The binder, an 80-residue helical minibinder, covered a largely helical surface of a DUF4158 domain-containing protein from Mycobacteriales, where aromatic and aliphatic side chains were bordered by charged residues and loops. Every structure and binding outcome described here came from computation, and none from measurement.

Target sequence: MRELDQDELIDRWTLIGKEPELVATKRGAAKIGFALMLRFYTEKGRFPRGRSEIHDDAVEYVARQIGVDRTEIAFYDLPAAQARLTEPRSARRWAFVSAASPTPRL

Starting binder sequence: QYITEESVEQMAAELREEFKDESPEIQEKVENYIEHMFNEFMIFQFLLEQNPSEELAEYATEFIYGSFEAFKEMIRSLIN

In the starting model, the binder's second helix supplied most of the interface through Asn39, Glu40, Met42, Ile43, Phe44, Phe46 and Leu47, joined by Phe63 from the third helix. Each mutant was built on, and compared with, the current lead, initially this design.

With Glu31Asp, Phe46Leu and Phe63Gln, predicted binding came out weaker than for the current lead. Binder Glu31 had made no stable contact, but Phe46 had rested against target Lys18, Glu19, Leu22 and Leu38, and Phe63 against target Phe47. The mutant could not be placed reliably, and the removal of two interface rings was a plausible cause.

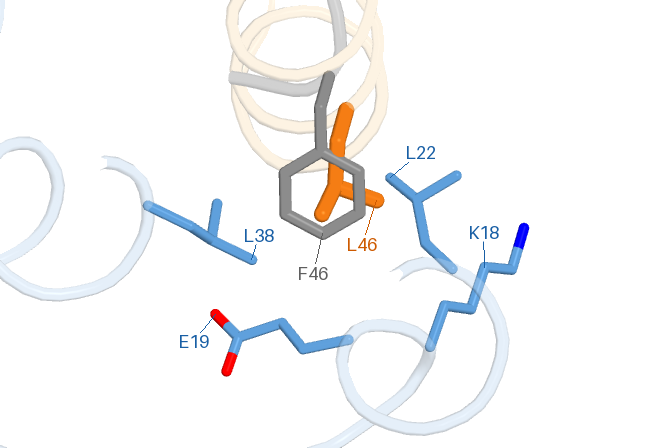
Phe46Leu beside target Lys18, Glu19, Leu22 and Leu38, with the old side chain in gray, the new one in orange and target residues in blue. Throughout, dashed lines are the polar contacts of just the one model drawn; the text follows the consensus of the predictions, so the two can differ.

The Tyr65Glu mutant was predicted to associate about as readily as the current lead. The binder shifted somewhat, but neither side chain at this third-helix position held a lasting contact with the target, which probably explained why exchanging a ring for a charge mattered so little.

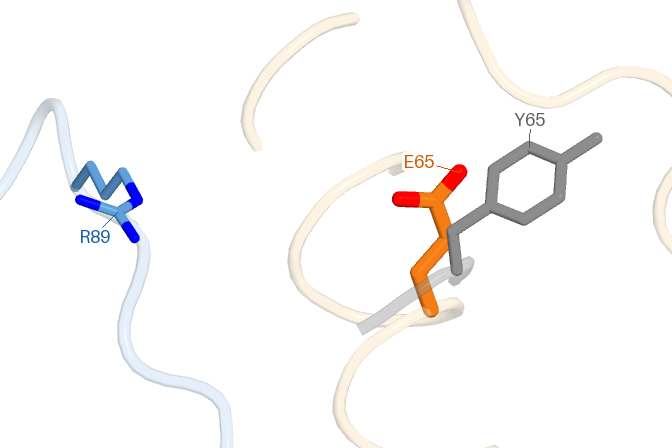
Tyr65Glu, shown with target Arg89.

In comparison to the current lead, the binder carrying Glu40Asp showed a large loss of predicted affinity. Binder Glu40 had packed against target Phe47, whereas the mutant had no well-defined placement. Aspartate kept the charge but was shorter by a methylene group, suggesting that reach mattered beside this ring.

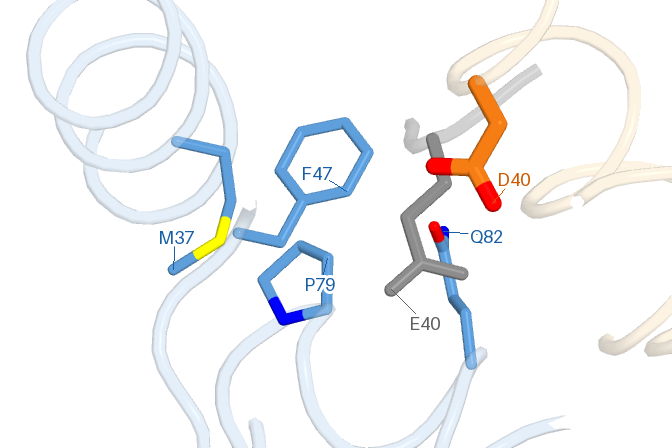
Glu40Asp near target Met37, Phe47, Pro79 and Gln82.

The computed affinity conferred by Asn32Ile, Phe46Lys and Tyr65Trp trailed that of the current lead by a wide margin. Of the replaced residues, only Phe46 had consistently engaged the target. The mutant's position was uncertain, but a lysine could have been costly beside target Leu22 and Leu38 and the like-charged Lys18.

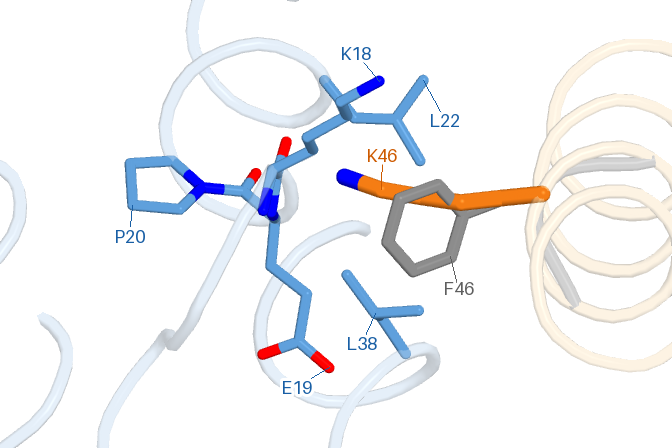
Phe46Lys, overlaid on the earlier design's pose, with target Lys18, Glu19, Leu22 and Leu38.

Modelled binding of the target deteriorated after Phe63Gln alone. The binder's ring had lain against target Phe47, and no dependable arrangement emerged with the polar amide in its place. This suggested that the aromatic pairing helped hold the starting design in position.

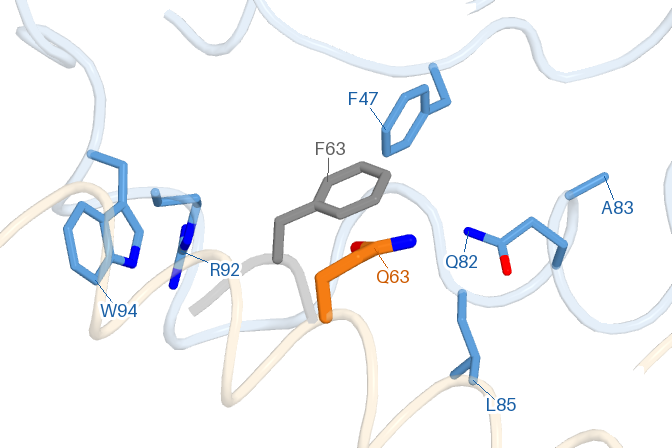
Phe63Gln among target Phe47, Gln82, Ala83, Leu85 and Trp94.

With Asn39Asp, Met42Glu and Phe63Lys, predicted binding came out about equal to that of the current lead. Binder Asn39 had hydrogen-bonded to target Lys26, and Met42 had packed against it. In a shifted pose, both new carboxylates formed salt bridges with that lysine while preserving contact with target Phe34, and Asp39 also hydrogen-bonded to target Tyr76. Binder Tyr59 gained contact with target Tyr41, but Lys63 only grazed target Phe47. The new interactions may have offset the lost ring, and the mutations were not carried forward.

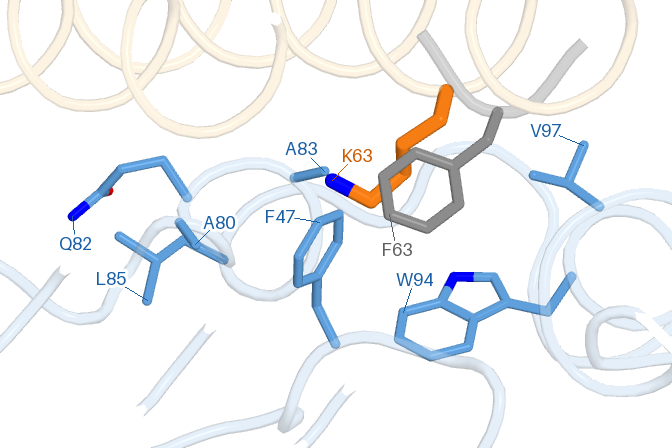
Phe63Lys with target Phe47, Gln82, Leu85 and Trp94.

The Glu28His mutant was expected to associate as readily as the current lead. Although the binder moved, this second-helix position formed no persistent target contact before or after, consistent with a site peripheral to the interface.

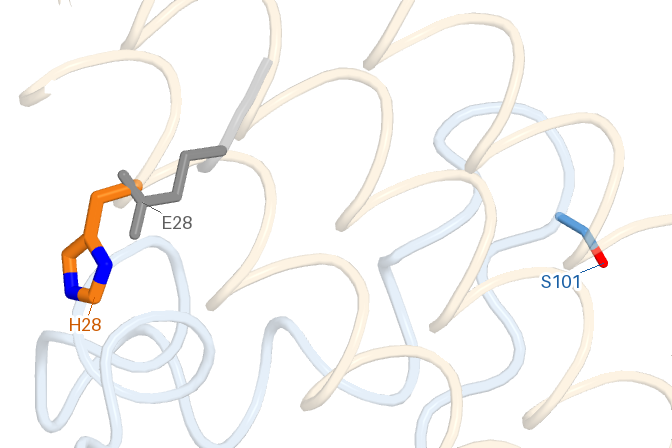
Glu28His, shown with target Ser101.

Compared with the current lead, the binder carrying Phe44Val showed a loss of predicted affinity. Binder Phe44 had contacted both Tyr41 and Phe47 of the target, and the mutant's placement was unresolved. Valine, though hydrophobic, was presumably too short to span these rings and was less suited to a helix.

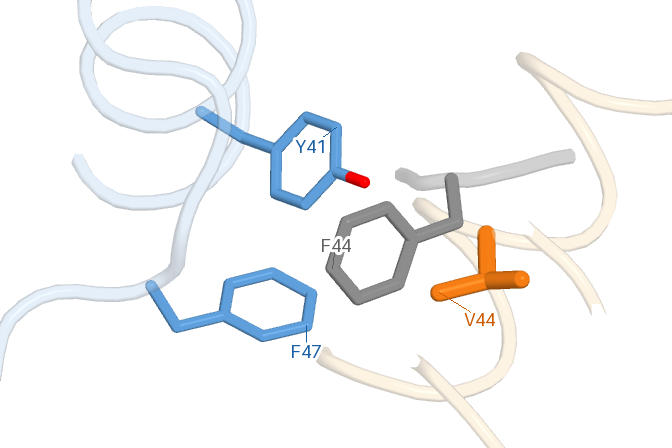
Phe44Val beside target Tyr41 and Phe47.

The predicted affinity conferred by His36Gln, Ile43Tyr and Phe46Val fell far below that of the current lead. Binder His36 had only brushed target Pro79, but Ile43 had nestled among target Phe34, Met37, Leu38 and Phe47. No trustworthy pose was found. Tyrosine may have crowded this hydrophobic patch, while valine may have covered too little of the neighbouring Leu22 site.

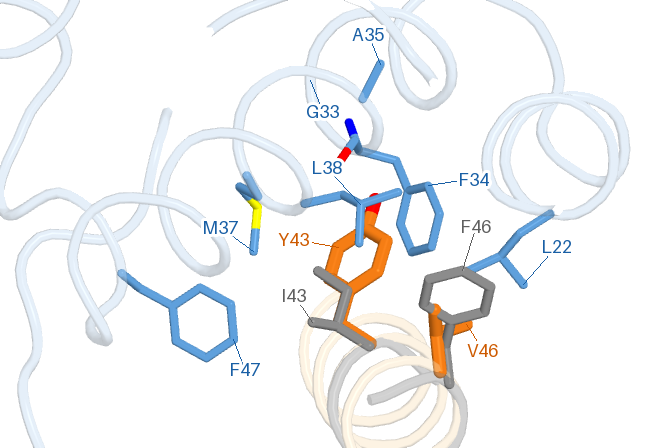
Ile43Tyr and Phe46Val, overlaid on the earlier design's pose, with target Leu22, Phe34, Met37, Leu38 and Phe47.

Computed binding deteriorated sharply after His36Leu, Ile43Met and Glu62Gln, and the mutant's position on the target was left in doubt. Binder Glu62 had lacked regular contacts and His36 had been marginal, making the well-packed Ile43 the likeliest source of the loss. Its compact, branched shape may have fitted better than flexible methionine, although that change was not tested alone.

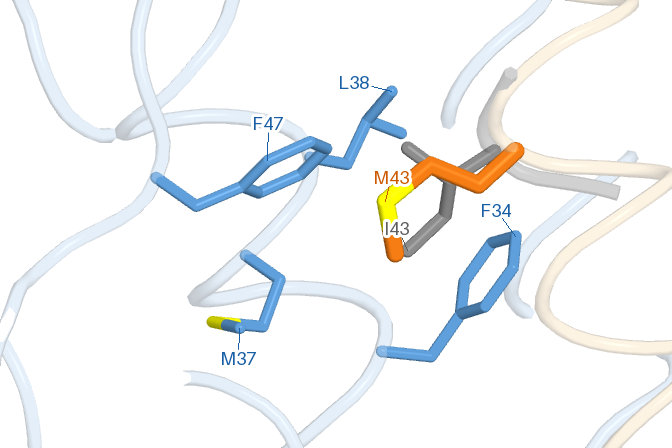
Ile43Met among target Phe34, Met37, Leu38 and Phe47.

With His36Asp, Glu40Asp and Phe63Leu, predicted binding came out much weaker than for the current lead. Binder Glu40 and Phe63 had both leaned on target Phe47, and no clear binding mode remained. Because Glu40Asp alone had caused a large predicted loss, little could be concluded about the other two mutations.

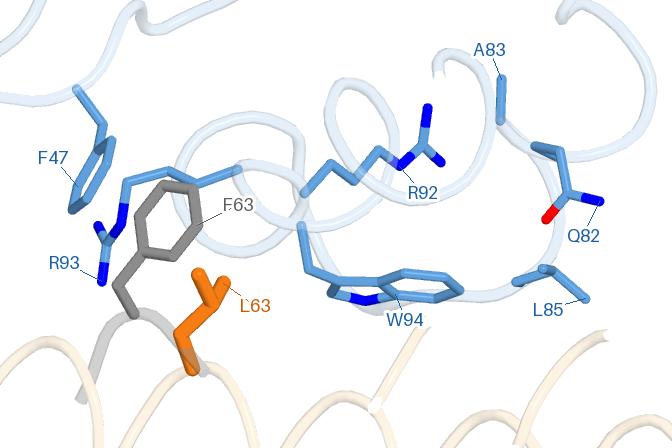
Phe63Leu near target Phe47, Gln82, Leu85 and Trp94.

The mutant combining Phe44Trp, Phe63Arg and Phe71Trp was predicted to associate far less readily than the current lead. Binder Phe71 had not stably engaged the target, whereas Phe44 and Phe63 had both adjoined target Phe47. Enlarging one ring and replacing the other with a charge may have disrupted this aromatic cluster, but the model was too uncertain to show how.

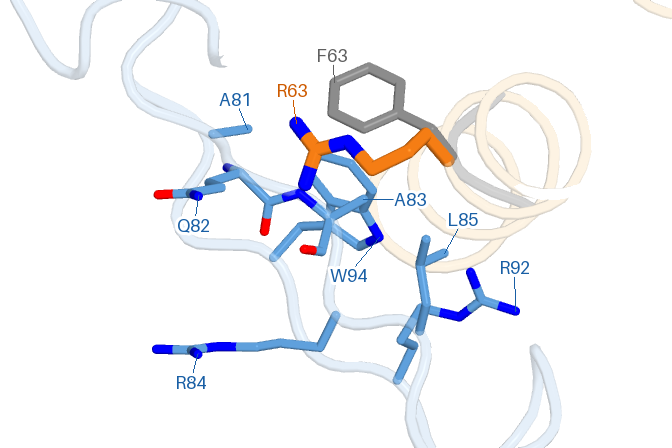
Phe63Arg, overlaid on the earlier design's pose, with target Gln82, Leu85, Arg92 and Trp94.

Relative to the current lead, the binder carrying Glu28Lys, Asn39Phe and Phe44Trp showed a loss of modelled affinity. Binder Glu28 had had no regular partner. Phenylalanine could not reproduce the hydrogen bond from Asn39 to target Lys26, and tryptophan may have been too bulky against target Tyr41 and Phe47. Without a reliable complex, these explanations stayed tentative.

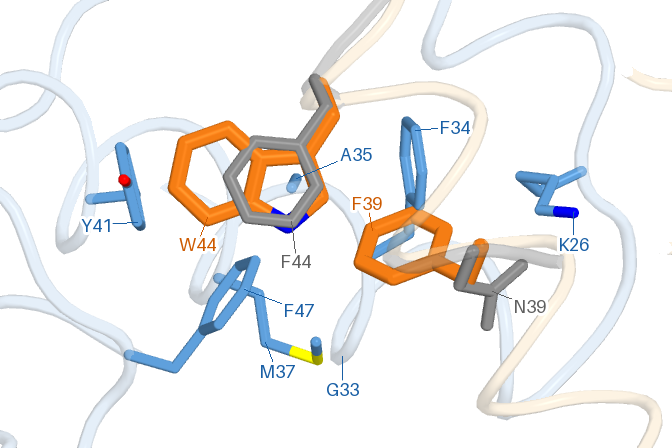
Asn39Phe and Phe44Trp, overlaid on the earlier design's pose, with target Lys26, Phe34, Tyr41 and Phe47.

The predicted affinity conferred by Asn39Asp alone exceeded that of the current lead. As the pose adjusted, the hydrogen bond to target Lys26 became a salt bridge, packing against target Phe34 persisted, and a hydrogen bond to target Tyr76 appeared. Aspartate evidently supplied a complementary charge with almost no change in size. This mutant became the current lead.

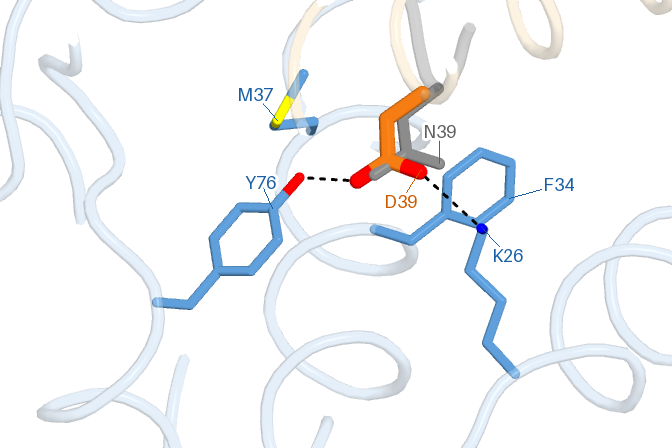
Asn39Asp with target Lys26, Phe34, Met37 and Tyr76.

Modelled binding remained comparable after Asp39Ser. Serine lost the polar interactions with target Lys26 and Tyr76 and instead sat against target Phe34 and Met37. In the shifted complex, however, binder Glu35 took over the salt bridge to Lys26 and contacted target Ala30. The lysine therefore seemed able to accept an acidic partner from more than one helical turn. Asp39 was retained.

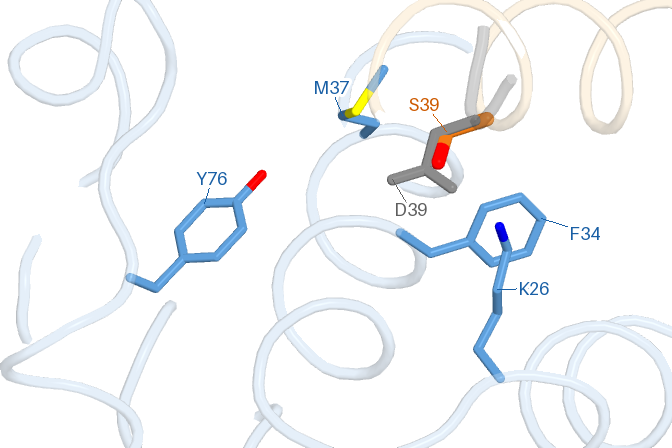
Asp39Ser with target Lys26, Phe34, Met37 and Tyr76.

With His36Val, Met42Asp and Leu56Phe, predicted binding came out stronger than for the current lead. Binder His36 had by now settled against target Tyr76, and valine kept that contact while adding target Met37. Asp42 exchanged methionine's packing on target Lys26 for a salt bridge and still touched target Phe34. On the third helix, Phe56 packed against target Tyr41, which leucine had scarcely reached. The pose also shifted, with binder Asp39 now packing on Tyr76. Any of these changes could have contributed, and all three mutations entered the current lead.

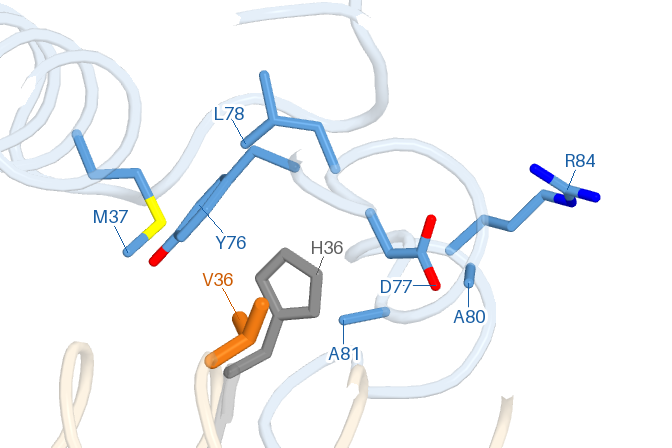
His36Val near target Met37, Tyr76, Asp77 and Ala81.

The mutant bearing Glu35Val, Glu40Met and Phe71Tyr was predicted to associate more readily than the current lead. The binder moved, yet Val35 only skimmed target Ala30 and Tyr76, as glutamate had, and position 71 still lacked a stable partner. Met40 preserved the packing against target Phe47. A long, uncharged side chain may have suited that ring better, but the contacts did not explain the gain. This mutant became the current lead.

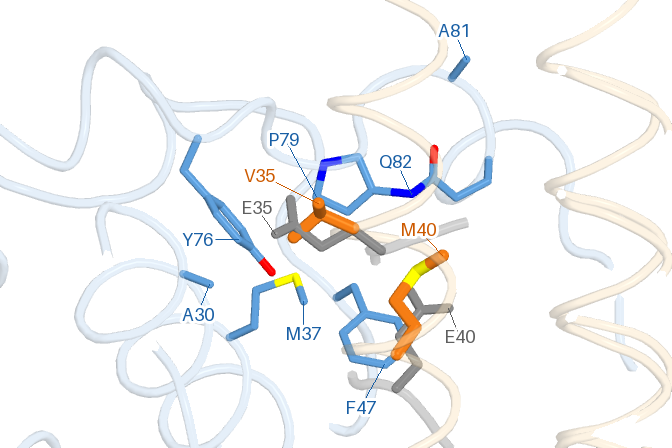
Glu40Met and Glu35Val with target Ala30, Met37, Phe47 and Tyr76.

In comparison to the current lead, the binder carrying Met40Gln, Glu58Lys and Ser67Asn showed essentially no change in predicted affinity. Gln40 kept contact with target Phe47, added Met37 and Ala81, and hydrogen-bonded to the Ala81 backbone. Binder Ser67 had just grazed target Gln82, whereas Asn67 hydrogen-bonded to the backbone of target Ala80 and Ala83. Position 58 remained uninvolved. With the pose shifted, binder Tyr33 also met target Ala80, and Val36 met target Asp77 and Ala81. The cost of stripping water from polar groups may have cancelled these additions, and the mutations were not adopted.

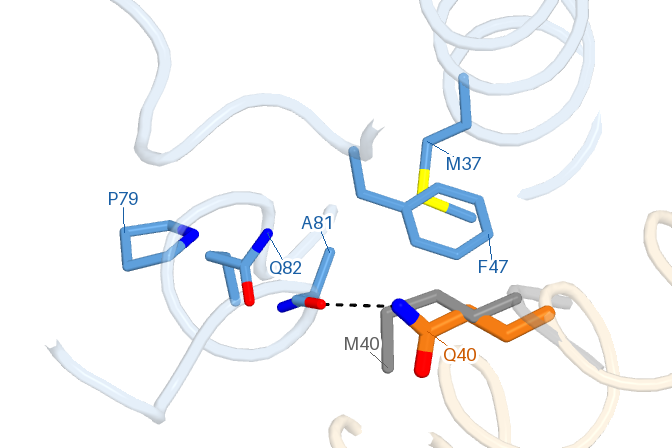
Met40Gln with target Met37, Phe47, Pro79, Ala81 and Gln82.

The best design overall thus carried Glu35Val, His36Val, Asn39Asp, Glu40Met, Met42Asp, Leu56Phe and Phe71Tyr. Its interface was modelled with confidence, and its predicted binding was far stronger than that of the starting design.

Final binder sequence: QYITEESVEQMAAELREEFKDESPEIQEKVENYIVVMFDMFDIFQFLLEQNPSEEFAEYATEFIYGSFEAYKEMIRSLIN

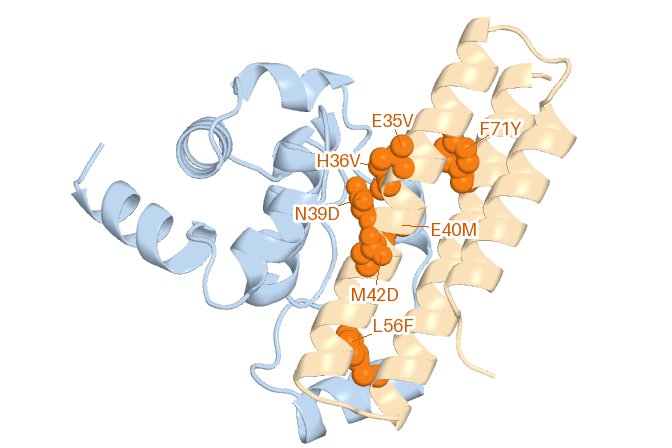
The whole final complex, with the target in pale blue, the binder in pale orange and side chains differing from the start as orange spheres.

Taken together, the predictions favored a closely fitted hydrophobic core: binder Ile43 on the target patch around Phe34 and Leu38, Phe44 across target Tyr41 and Phe47, Phe46 by target Leu22, and Phe63 against target Phe47. Binder Leu47 and Phe56 further covered target Tyr41, Val36 met target Met37 and Tyr76, and Tyr59 and Ala70 reached target Pro88 and Leu85. At the edge, the predictions favored acidic partners for target Lys26, supplied by Asp39 and Asp42, with only the former tested alone. Position 40 appeared to need length rather than charge, accepting glutamate, methionine or glutamine.

The clearest changes to avoid were aspartate at binder position 40, valine at 44 and glutamine at 63, although lysine at 63 was tolerated alongside new salt bridges. Replacing Ile43 or Phe46, or enlarging Phe44, also accompanied predicted losses, but only in combination with other mutations. Additional hydrogen bonds at the rim did not necessarily raise predicted affinity.